# Side-chain changes in a minibinder for a PIG-L family deacetylase

Our target is a PIG-L family deacetylase.

Target sequence: MKTLSMAAAGLPLKVLCLGAHADDIEIGAGGTILGLIAAGVRLDVHWCVMSATPERALETRRSAAAFLEGAACAAVEVCGFEDSYFPSQSREIKQFLLALRERVEPDVIFTHSRFDAHQDHQELNKLTTNVFRDHFVLEYEIPKWDGDFVERNTYVPLLPGMIERKIELLMEHFSTQRSKDWFHEDVFRGVARVRGMECRSPSLFAEAFTVRKLALV

Starting binder: MSLLELVDAGKLREYGFEVLEDEDGEPYLKRDGRNVRVVSEIYINEGDDPYLAFVLIVPKSPDPDDQSDYDIFYAKFDEDGNLLEVKKLN

A model of the two together, with the target as the first chain:
Amino acid sequence: MKTLSMAAAGLPLKVLCLGAHADDIEIGAGGTILGLIAAGVRLDVHWCVMSATPERALETRRSAAAFLEGAACAAVEVCGFEDSYFPSQSREIKQFLLALRERVEPDVIFTHSRFDAHQDHQELNKLTTNVFRDHFVLEYEIPKWDGDFVERNTYVPLLPGMIERKIELLMEHFSTQRSKDWFHEDVFRGVARVRGMECRSPSLFAEAFTVRKLALV
Amino acid sequence: MSLLELVDAGKLREYGFEVLEDEDGEPYLKRDGRNVRVVSEIYINEGDDPYLAFVLIVPKSPDPDDQSDYDIFYAKFDEDGNLLEVKKLN
């Protein structure tokens, strides 16, 4: 299978990462971000988390700093939208995203999957695709109990050791989540192992995404 | 705690904001008599010149029960807390 590259080493790539809650971006796309930096891509990242309590905001800022070490530029934006109630805040979140579009010109956008059963994740996906109409969007997955583990059409094979680095950073920076059944190294490794099998990743591990539209030349 | 404590927020007065302090000495903002909400706080972690920035929203209606539309502002400060830019985004 022919592989396509988002950017070559030494070339710039502007990335917008959108997550509903603290840890979402890291869980869904953290290995991809680490891999792009390790490959020498000049990453310009805008890392935007829509909802966090003060404690979770501290975790997010520390985690983002660790994941983005070695990026050419990294900005971390933490918003105060109310957790669990994104559908009732749809107008306000949409206006924020419209304003964000005026501040950031991304080449690639990471957001939640349309198939994610969590209402906040679904709302952010819907609003992302409505606001960013002319953009390349990668919809990441969050493994959890709600049974939304579905077919994906896009794979990023992870570099050797990158799954363990991702897990190490997750467990280090989100200590408040360690008691949760779904927030577990075995879950993160297991999902990446299945996706690595599906795309025949040389490292045995991959992150998977859904892409709605892809234009080739 | 708001990152507004790290910057010279008083400079926002030049752009039509009222800059006030609450009972604990924490800064807060008004515009045209309405409370300004800091909807997001931005910090540079890597690369470029460090800055702090804020996305501020102001309800368009004076009716506290009408939050259906608002003005959106972007305010950027350098690492020393000096105001660099204020821009209305809508």

Every structure and binding effect here is a computed prediction, not an experimental finding.

## 1. D48V

We begin with the starting binder as our reference and make D48V. The binder's Asp48 sits in a loop, just grazing the target's Ala72 and Cys73.

When this change is modeled, the complex is about as stable as before. Valine does rest against Cys73, but that small nonpolar contact seems to add little, so we keep aspartate.

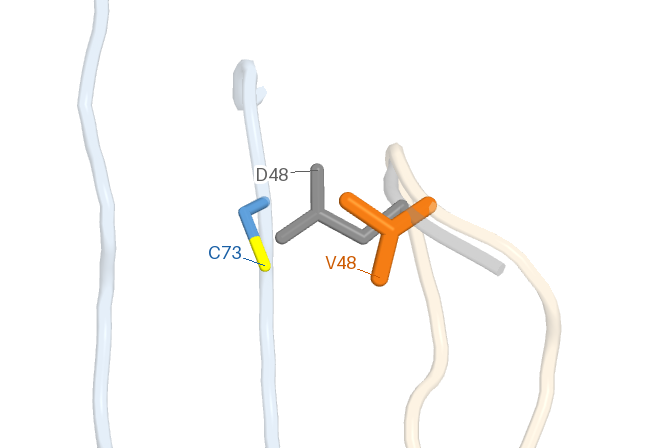
D48V beside target Cys73, with the old side chain gray, the new one orange and the target blue. Only one of the repeated predictions is pictured each time, with dashes for its possible hydrogen bonds; some don't hold up in repeat predictions, and the text doesn't count them.

## 2. E46S

Now take E46S, on the binder's third strand. Glu46 lies against the target's Ala74, and their backbones share a hydrogen bond.

This change is predicted to help binding greatly. Yet Ser46 only brushes target Ala72 and Cys73, and other contacts disappear, including the salt bridge from binder Arg37 to target Glu92. The contacts do not explain the gain. This variant becomes the reference.

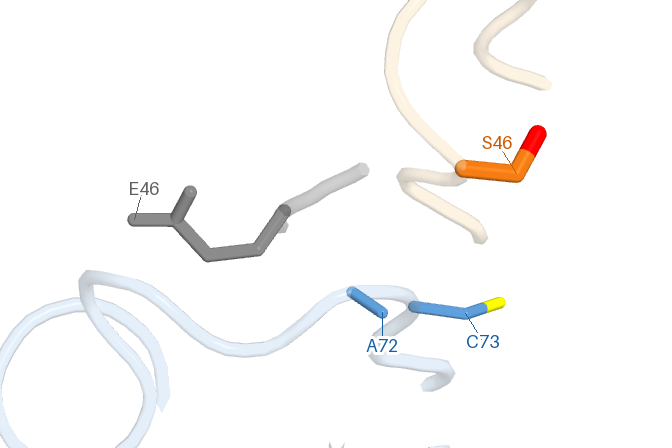
E46S near target Ala72 and Cys73, with the old binder superimposed on the new pose.

## 3. N45R

Next door, we try N45R. The binder's Asn45 pairs with the target's Ala74, backbone to backbone.

Predicted affinity roughly matches the reference. Arginine keeps that pairing and adds hydrogen bonds to the backbone of target Leu68 and Ala71. Perhaps the cost of pinning down a long, flexible side chain offsets the new bonds. Asparagine stays.

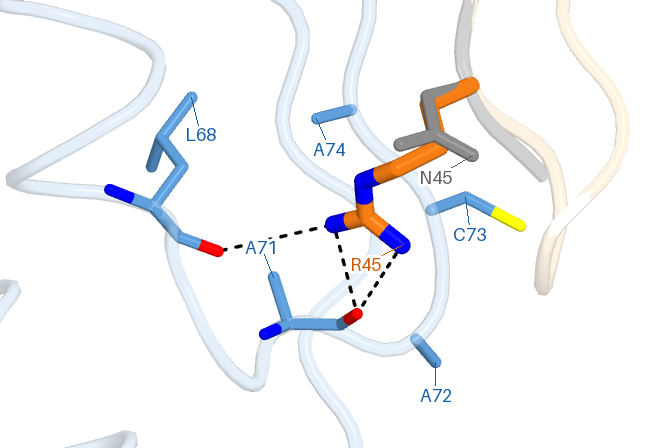
N45R with target Leu68, Ala71 and Ala74.

## 4. L3F/V39L/I42F

Here three changes come together, L3F/V39L/I42F. The binder's loop residue Leu3 touches target Arg61. On strand three, Val39 bonds to the backbone of target Gly80 and nestles against Phe81 and Phe96, while Ile42 meets target Glu77.

Placed in the reference, the trio shifts predicted binding sharply for the worse, and no reliable bound arrangement emerges. All three side chains grow, so crowding is plausible, but we cannot single one out.

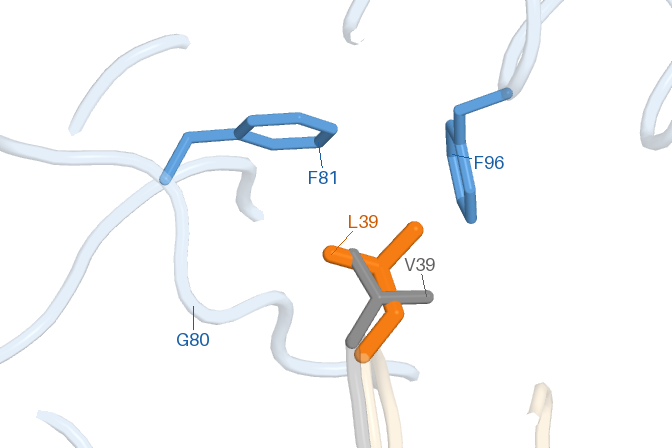
V39L with target Gly80, Phe81 and Phe96.

## 5. Y43D

Y43D trades an aromatic ring for a short acid on strand three, where the binder's Tyr43 makes a backbone hydrogen bond with target Val76.

When we model it, the complex is destabilized. Asp43 keeps the bond, and binder Arg37 even regains its salt bridge, so the contacts offer no explanation. Aspartate generally suits strands poorly, though any such cost may depend on its surroundings.

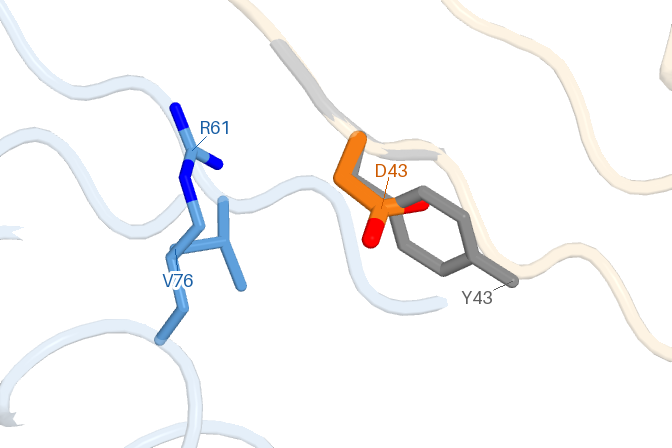
Y43D with target Arg61 and Val76.

## 6. L3R

With L3R, we return to the binder's amino-terminal loop, where Leu3 leans on the target's Arg61.

The calculation says this hurts binding. Arg3 still touches Arg61, but now two positive charges sit close together, and binder Glu41 loses its backbone hydrogen bond to that same target arginine. Repulsion is the likely cause.

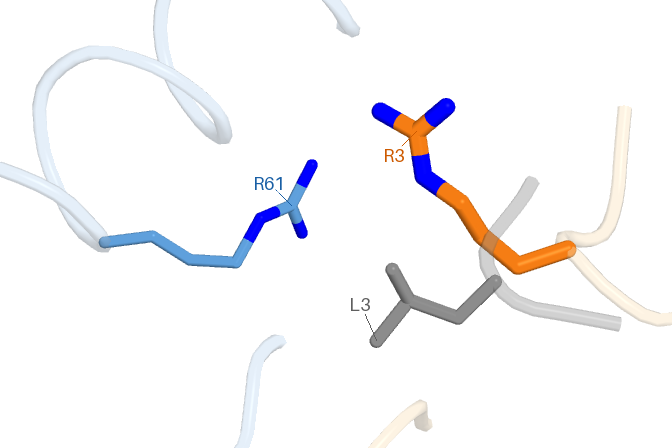
L3R beside target Arg61.

## 7. V39I/E41T/N45Y

V39I/E41T/N45Y runs along strand three. The binder's Val39, Glu41 and Asn45 pair through their backbones with target Gly80, Val78 and Ala74, respectively.

Computed affinity falls far below the reference. The binder shifts, all three pairings vanish, and its Ser40 lets go of target Glu77 and Cys79. The new side chains do find partners on the target: Ile39 touches Phe81 and Phe96 among others, Thr41 touches Glu77, and Tyr45 touches Val76. Those contacts apparently cannot replace the strand pairing, though we cannot say which change disrupts it.

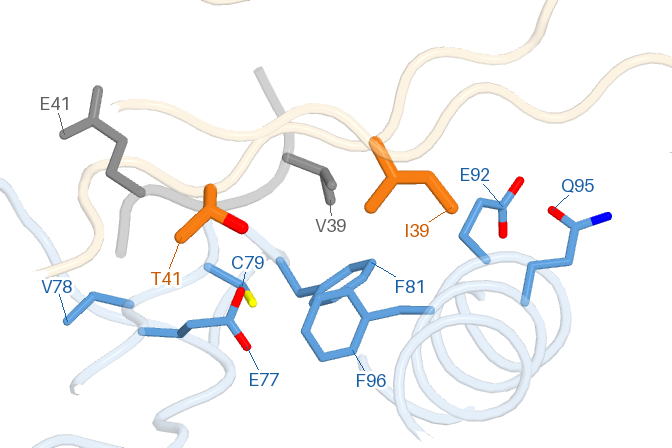
V39I/E41T with target Glu77, Val78, Phe81 and Phe96.

## 8. Y43D/S46E/I57M

Now consider Y43D/S46E/I57M. In the reference, binder Tyr43 pairs with target Val76, Ser46 skims target Ala72 and Cys73, and Ile57, on strand four, has no lasting target contact.

Together, these changes shift predicted binding favorably. Asp43 keeps its pairing, Glu46 settles against Cys73, and Met57 just reaches target Glu92. Binder Gly47 gains a backbone pairing with Ala72, while binder Ser68 and Tyr70 gain backbone hydrogen bonds to target Gln95.

Those added bonds may explain the gain, but no single change earns the credit. Notice how much context matters: Y43D alone fared worse, and S46E undoes an earlier improvement. We carry all three forward as the reference.

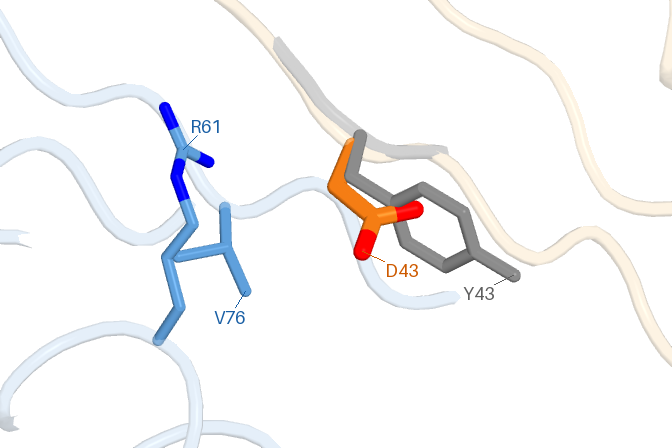
Y43D alongside target Arg61 and Val76.

## 9. I42V/S68E/I72K

Our next variant is I42V/S68E/I72K. Binder Ile42 contacts target Glu77. Ser68, in a binder loop, touches target Arg91 and bonds to Gln95. Ile72, on binder strand five, lies against Gln95 and Ala99 of the target's helix.

The modeled complex is strongly destabilized. Val42 still reaches Glu77, Glu68 forms a salt bridge with Arg91, and Lys72 exchanges its packing for a hydrogen bond to Gln95. Losing nonpolar contact with the helix may be costly, but this variant cannot separate the three effects.

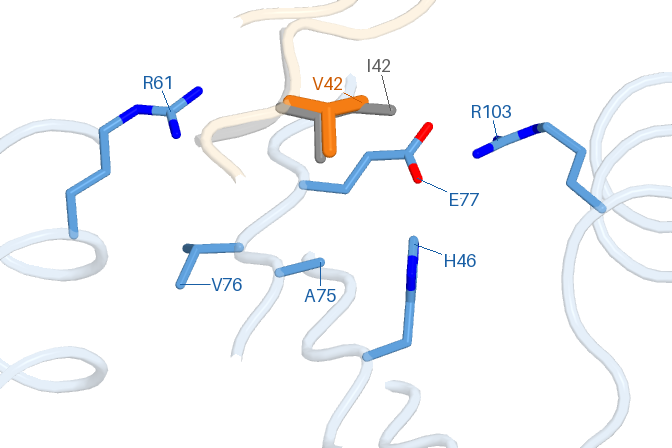
I42V with target Arg61, Val76 and Glu77.

## 10. E46Y

E46Y puts a ring at the end of strand three, where binder Glu46 rests on target Cys73.

The change is predicted to hurt binding. Tyr46 gains plenty of target contacts, including Ala65, Leu68, Glu69 and Ala74, but binder Gly47 loses its backbone bond to Ala72. Accommodating the ring may pull the neighboring loop out of position.

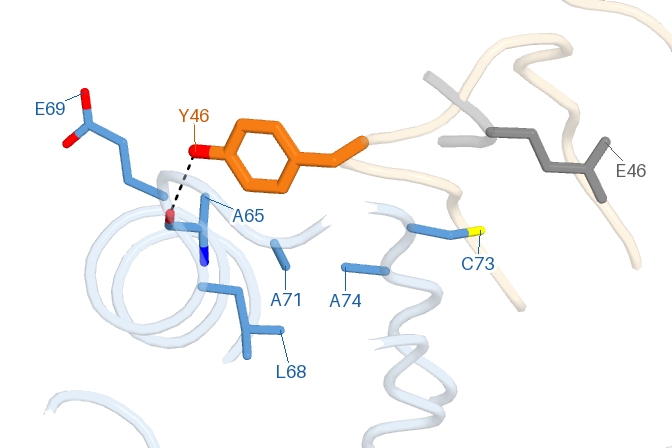
E46Y among target Ala65, Leu68, Glu69, Cys73 and Ala74, with the old binder superimposed on the new pose.

## 11. V55Q

On strand four, we make V55Q. The binder's Val55 sits against the target's Phe96.

Expected affinity decreases relative to the reference. Glutamine still touches Phe96 and adds hydrogen bonds to its backbone and to target Arg103. An amide must shed water to sit beside that ring, and the new bonds probably do not repay the cost.

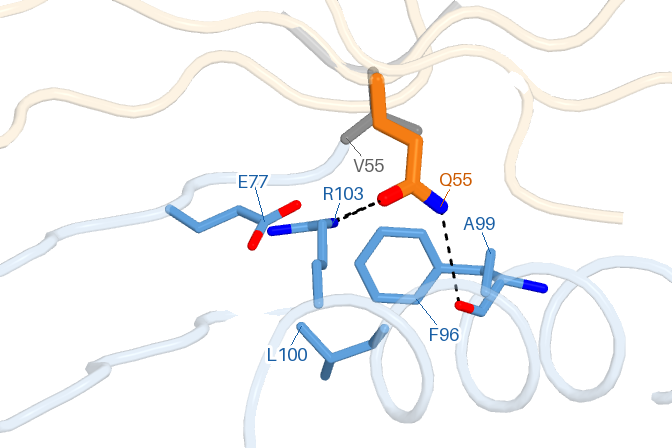
V55Q with target Phe96, Ala99 and Arg103.

## 12. S68W

S68W takes us back to the loop where binder Ser68 meets target Arg91 and makes a backbone hydrogen bond to Gln95.

In the reference, this change shifts computed binding very unfavorably. The binder can no longer be placed with confidence, so we have no new contacts to read. The rigid, bulky indole may simply not fit against the helix.

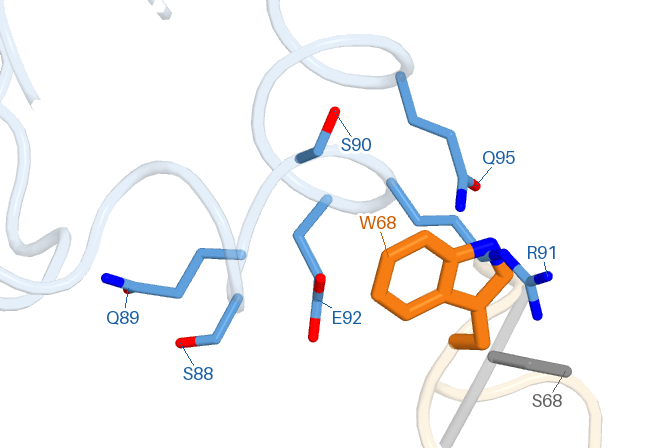
S68W near target Arg91, Glu92 and Gln95, with the variant superimposed on the earlier pose.

## 13. S40N

Now for S40N, on strand three. Binder Ser40 hydrogen-bonds to target Glu77 and also touches Cys79 and Phe96.

When this is modeled, the complex is severely destabilized, with no dependable docking arrangement. Our inference is that serine fills a tight space with a well-placed hydroxyl, leaving too little room for an amide.

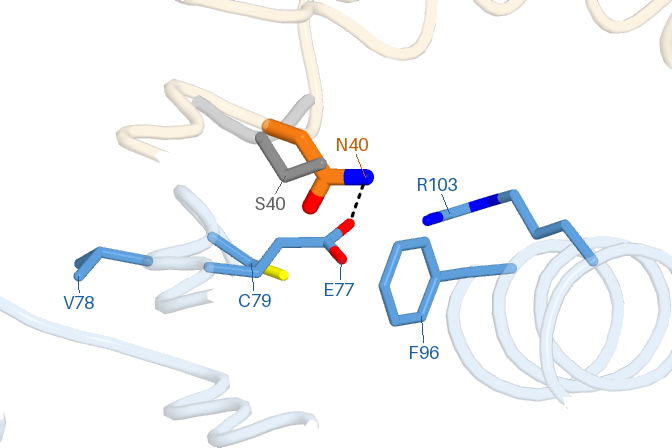
S40N with target Glu77, Cys79 and Phe96.

## 14. N45R/P50L/L89A

N45R/P50L/L89A spans three parts of the binder. Asn45 pairs with target Ala74, Pro50 on strand four has no persistent target contact, and Leu89 in the terminal loop covers target Ala99 and Arg103.

The combination is predicted neither to help nor to hurt binding appreciably. Arg45 again bonds to the backbone of target Leu68 and Ala71, Leu50 finds no steady partner, and Ala89 makes only glancing contact. Binder Asp43 gains a salt bridge with target Arg61. Gains and losses may cancel, and the reference stands.

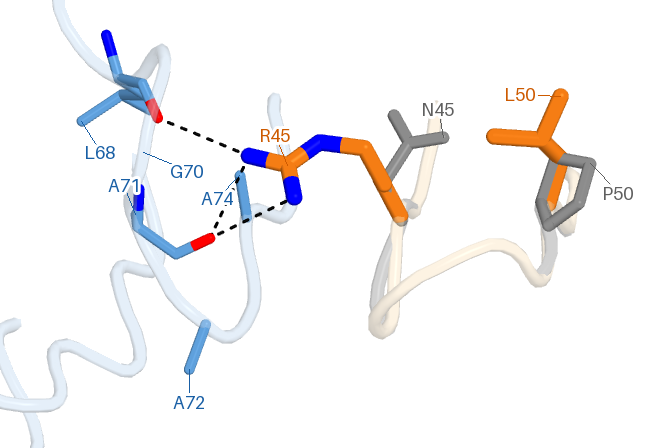
N45R/P50L with target Leu68, Ala71 and Ala74.

## 15. I44F

I44F enlarges a nonpolar side chain on strand three, where binder Ile44 lies against target Ala75.

Predicted affinity drops below the reference. Phenylalanine spreads across target Cys73, Ala74 and Ala75, while binder Gly47 loses its bond to Ala72. As with E46Y, a ring seems to gain surface contact at the expense of nearby backbone pairing.

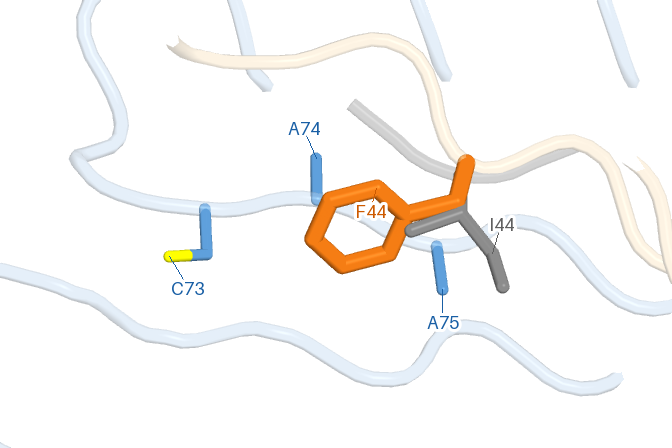
I44F with target Cys73, Ala74 and Ala75.

## 16. S68E

Here we take S68E alone. Recall that binder Ser68 touches target Arg91 and bonds to Gln95.

Placed in the reference, it leaves predicted binding about where it was. Glu68 keeps the Gln95 bond and forms a salt bridge with Arg91, whose benefit may be offset by lost hydration. Serine stays. The large loss in variant 9 therefore probably involves I42V, I72K or an interplay among the changes.

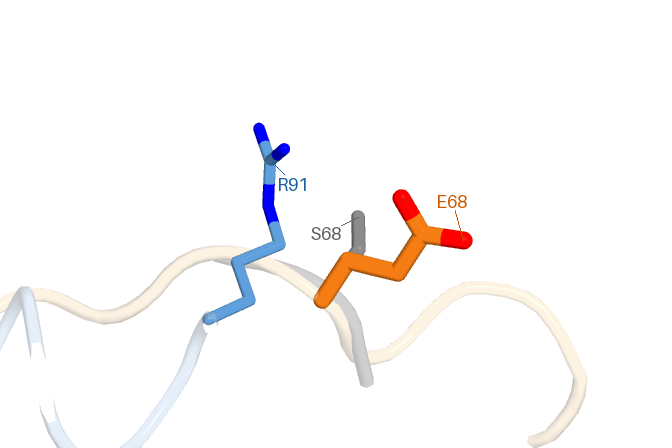
S68E beside target Arg91.

## What this target wants from a binder

The best design is variant 8, predicted to bind far better than the start. With position 46 back to glutamate, its net changes are Y43D/I57M.

Final binder: MSLLELVDAGKLREYGFEVLEDEDGEPYLKRDGRNVRVVSEIDINEGDDPYLAFVLMVPKSPDPDDQSDYDIFYAKFDEDGNLLEVKKLN

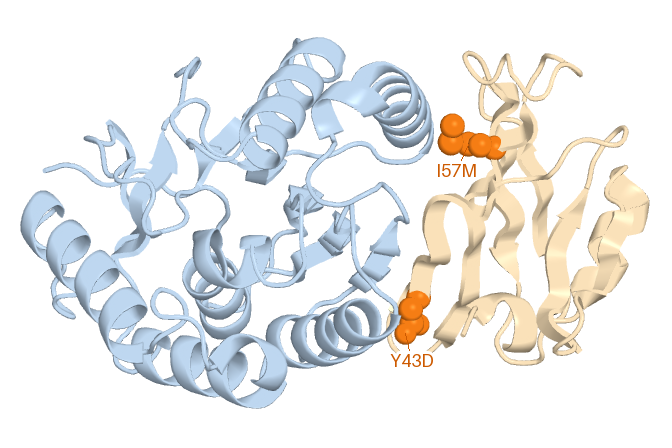
The final complex, with the target pale blue, the binder pale orange and the Y43D/I57M side chains as orange spheres.

The predictions favor, above all, a binder strand paired along the target's own. Binder Val39, Glu41, Asp43, Asn45 and the adjoining Gly47 bond backbone to backbone with target Gly80, Val78, Val76, Ala74 and Ala72. Along this stretch, they favor a small hydroxyl at 40 and isoleucine over a ring at 44. Branched Val39 and Ile42 look worth keeping, although they change only in groups. Position 45 tolerates arginine, while preferences at 43 and 46 depend on context.

Against the target's helix, the favored design offers largely nonpolar packing: Val55 on target Phe96, Ile72 and Leu89 around Ala99, and Tyr70 and Tyr74 against Glu92 and Arg103. Binder position 68 accepts serine or glutamate.

The predictions argue against the aromatic side chains tried at binder positions 44, 46 and 68, amides at 40 and 55, and positive charge beside target Arg61. They favor keeping the strand paired and its neighbors compact over simply adding contacts.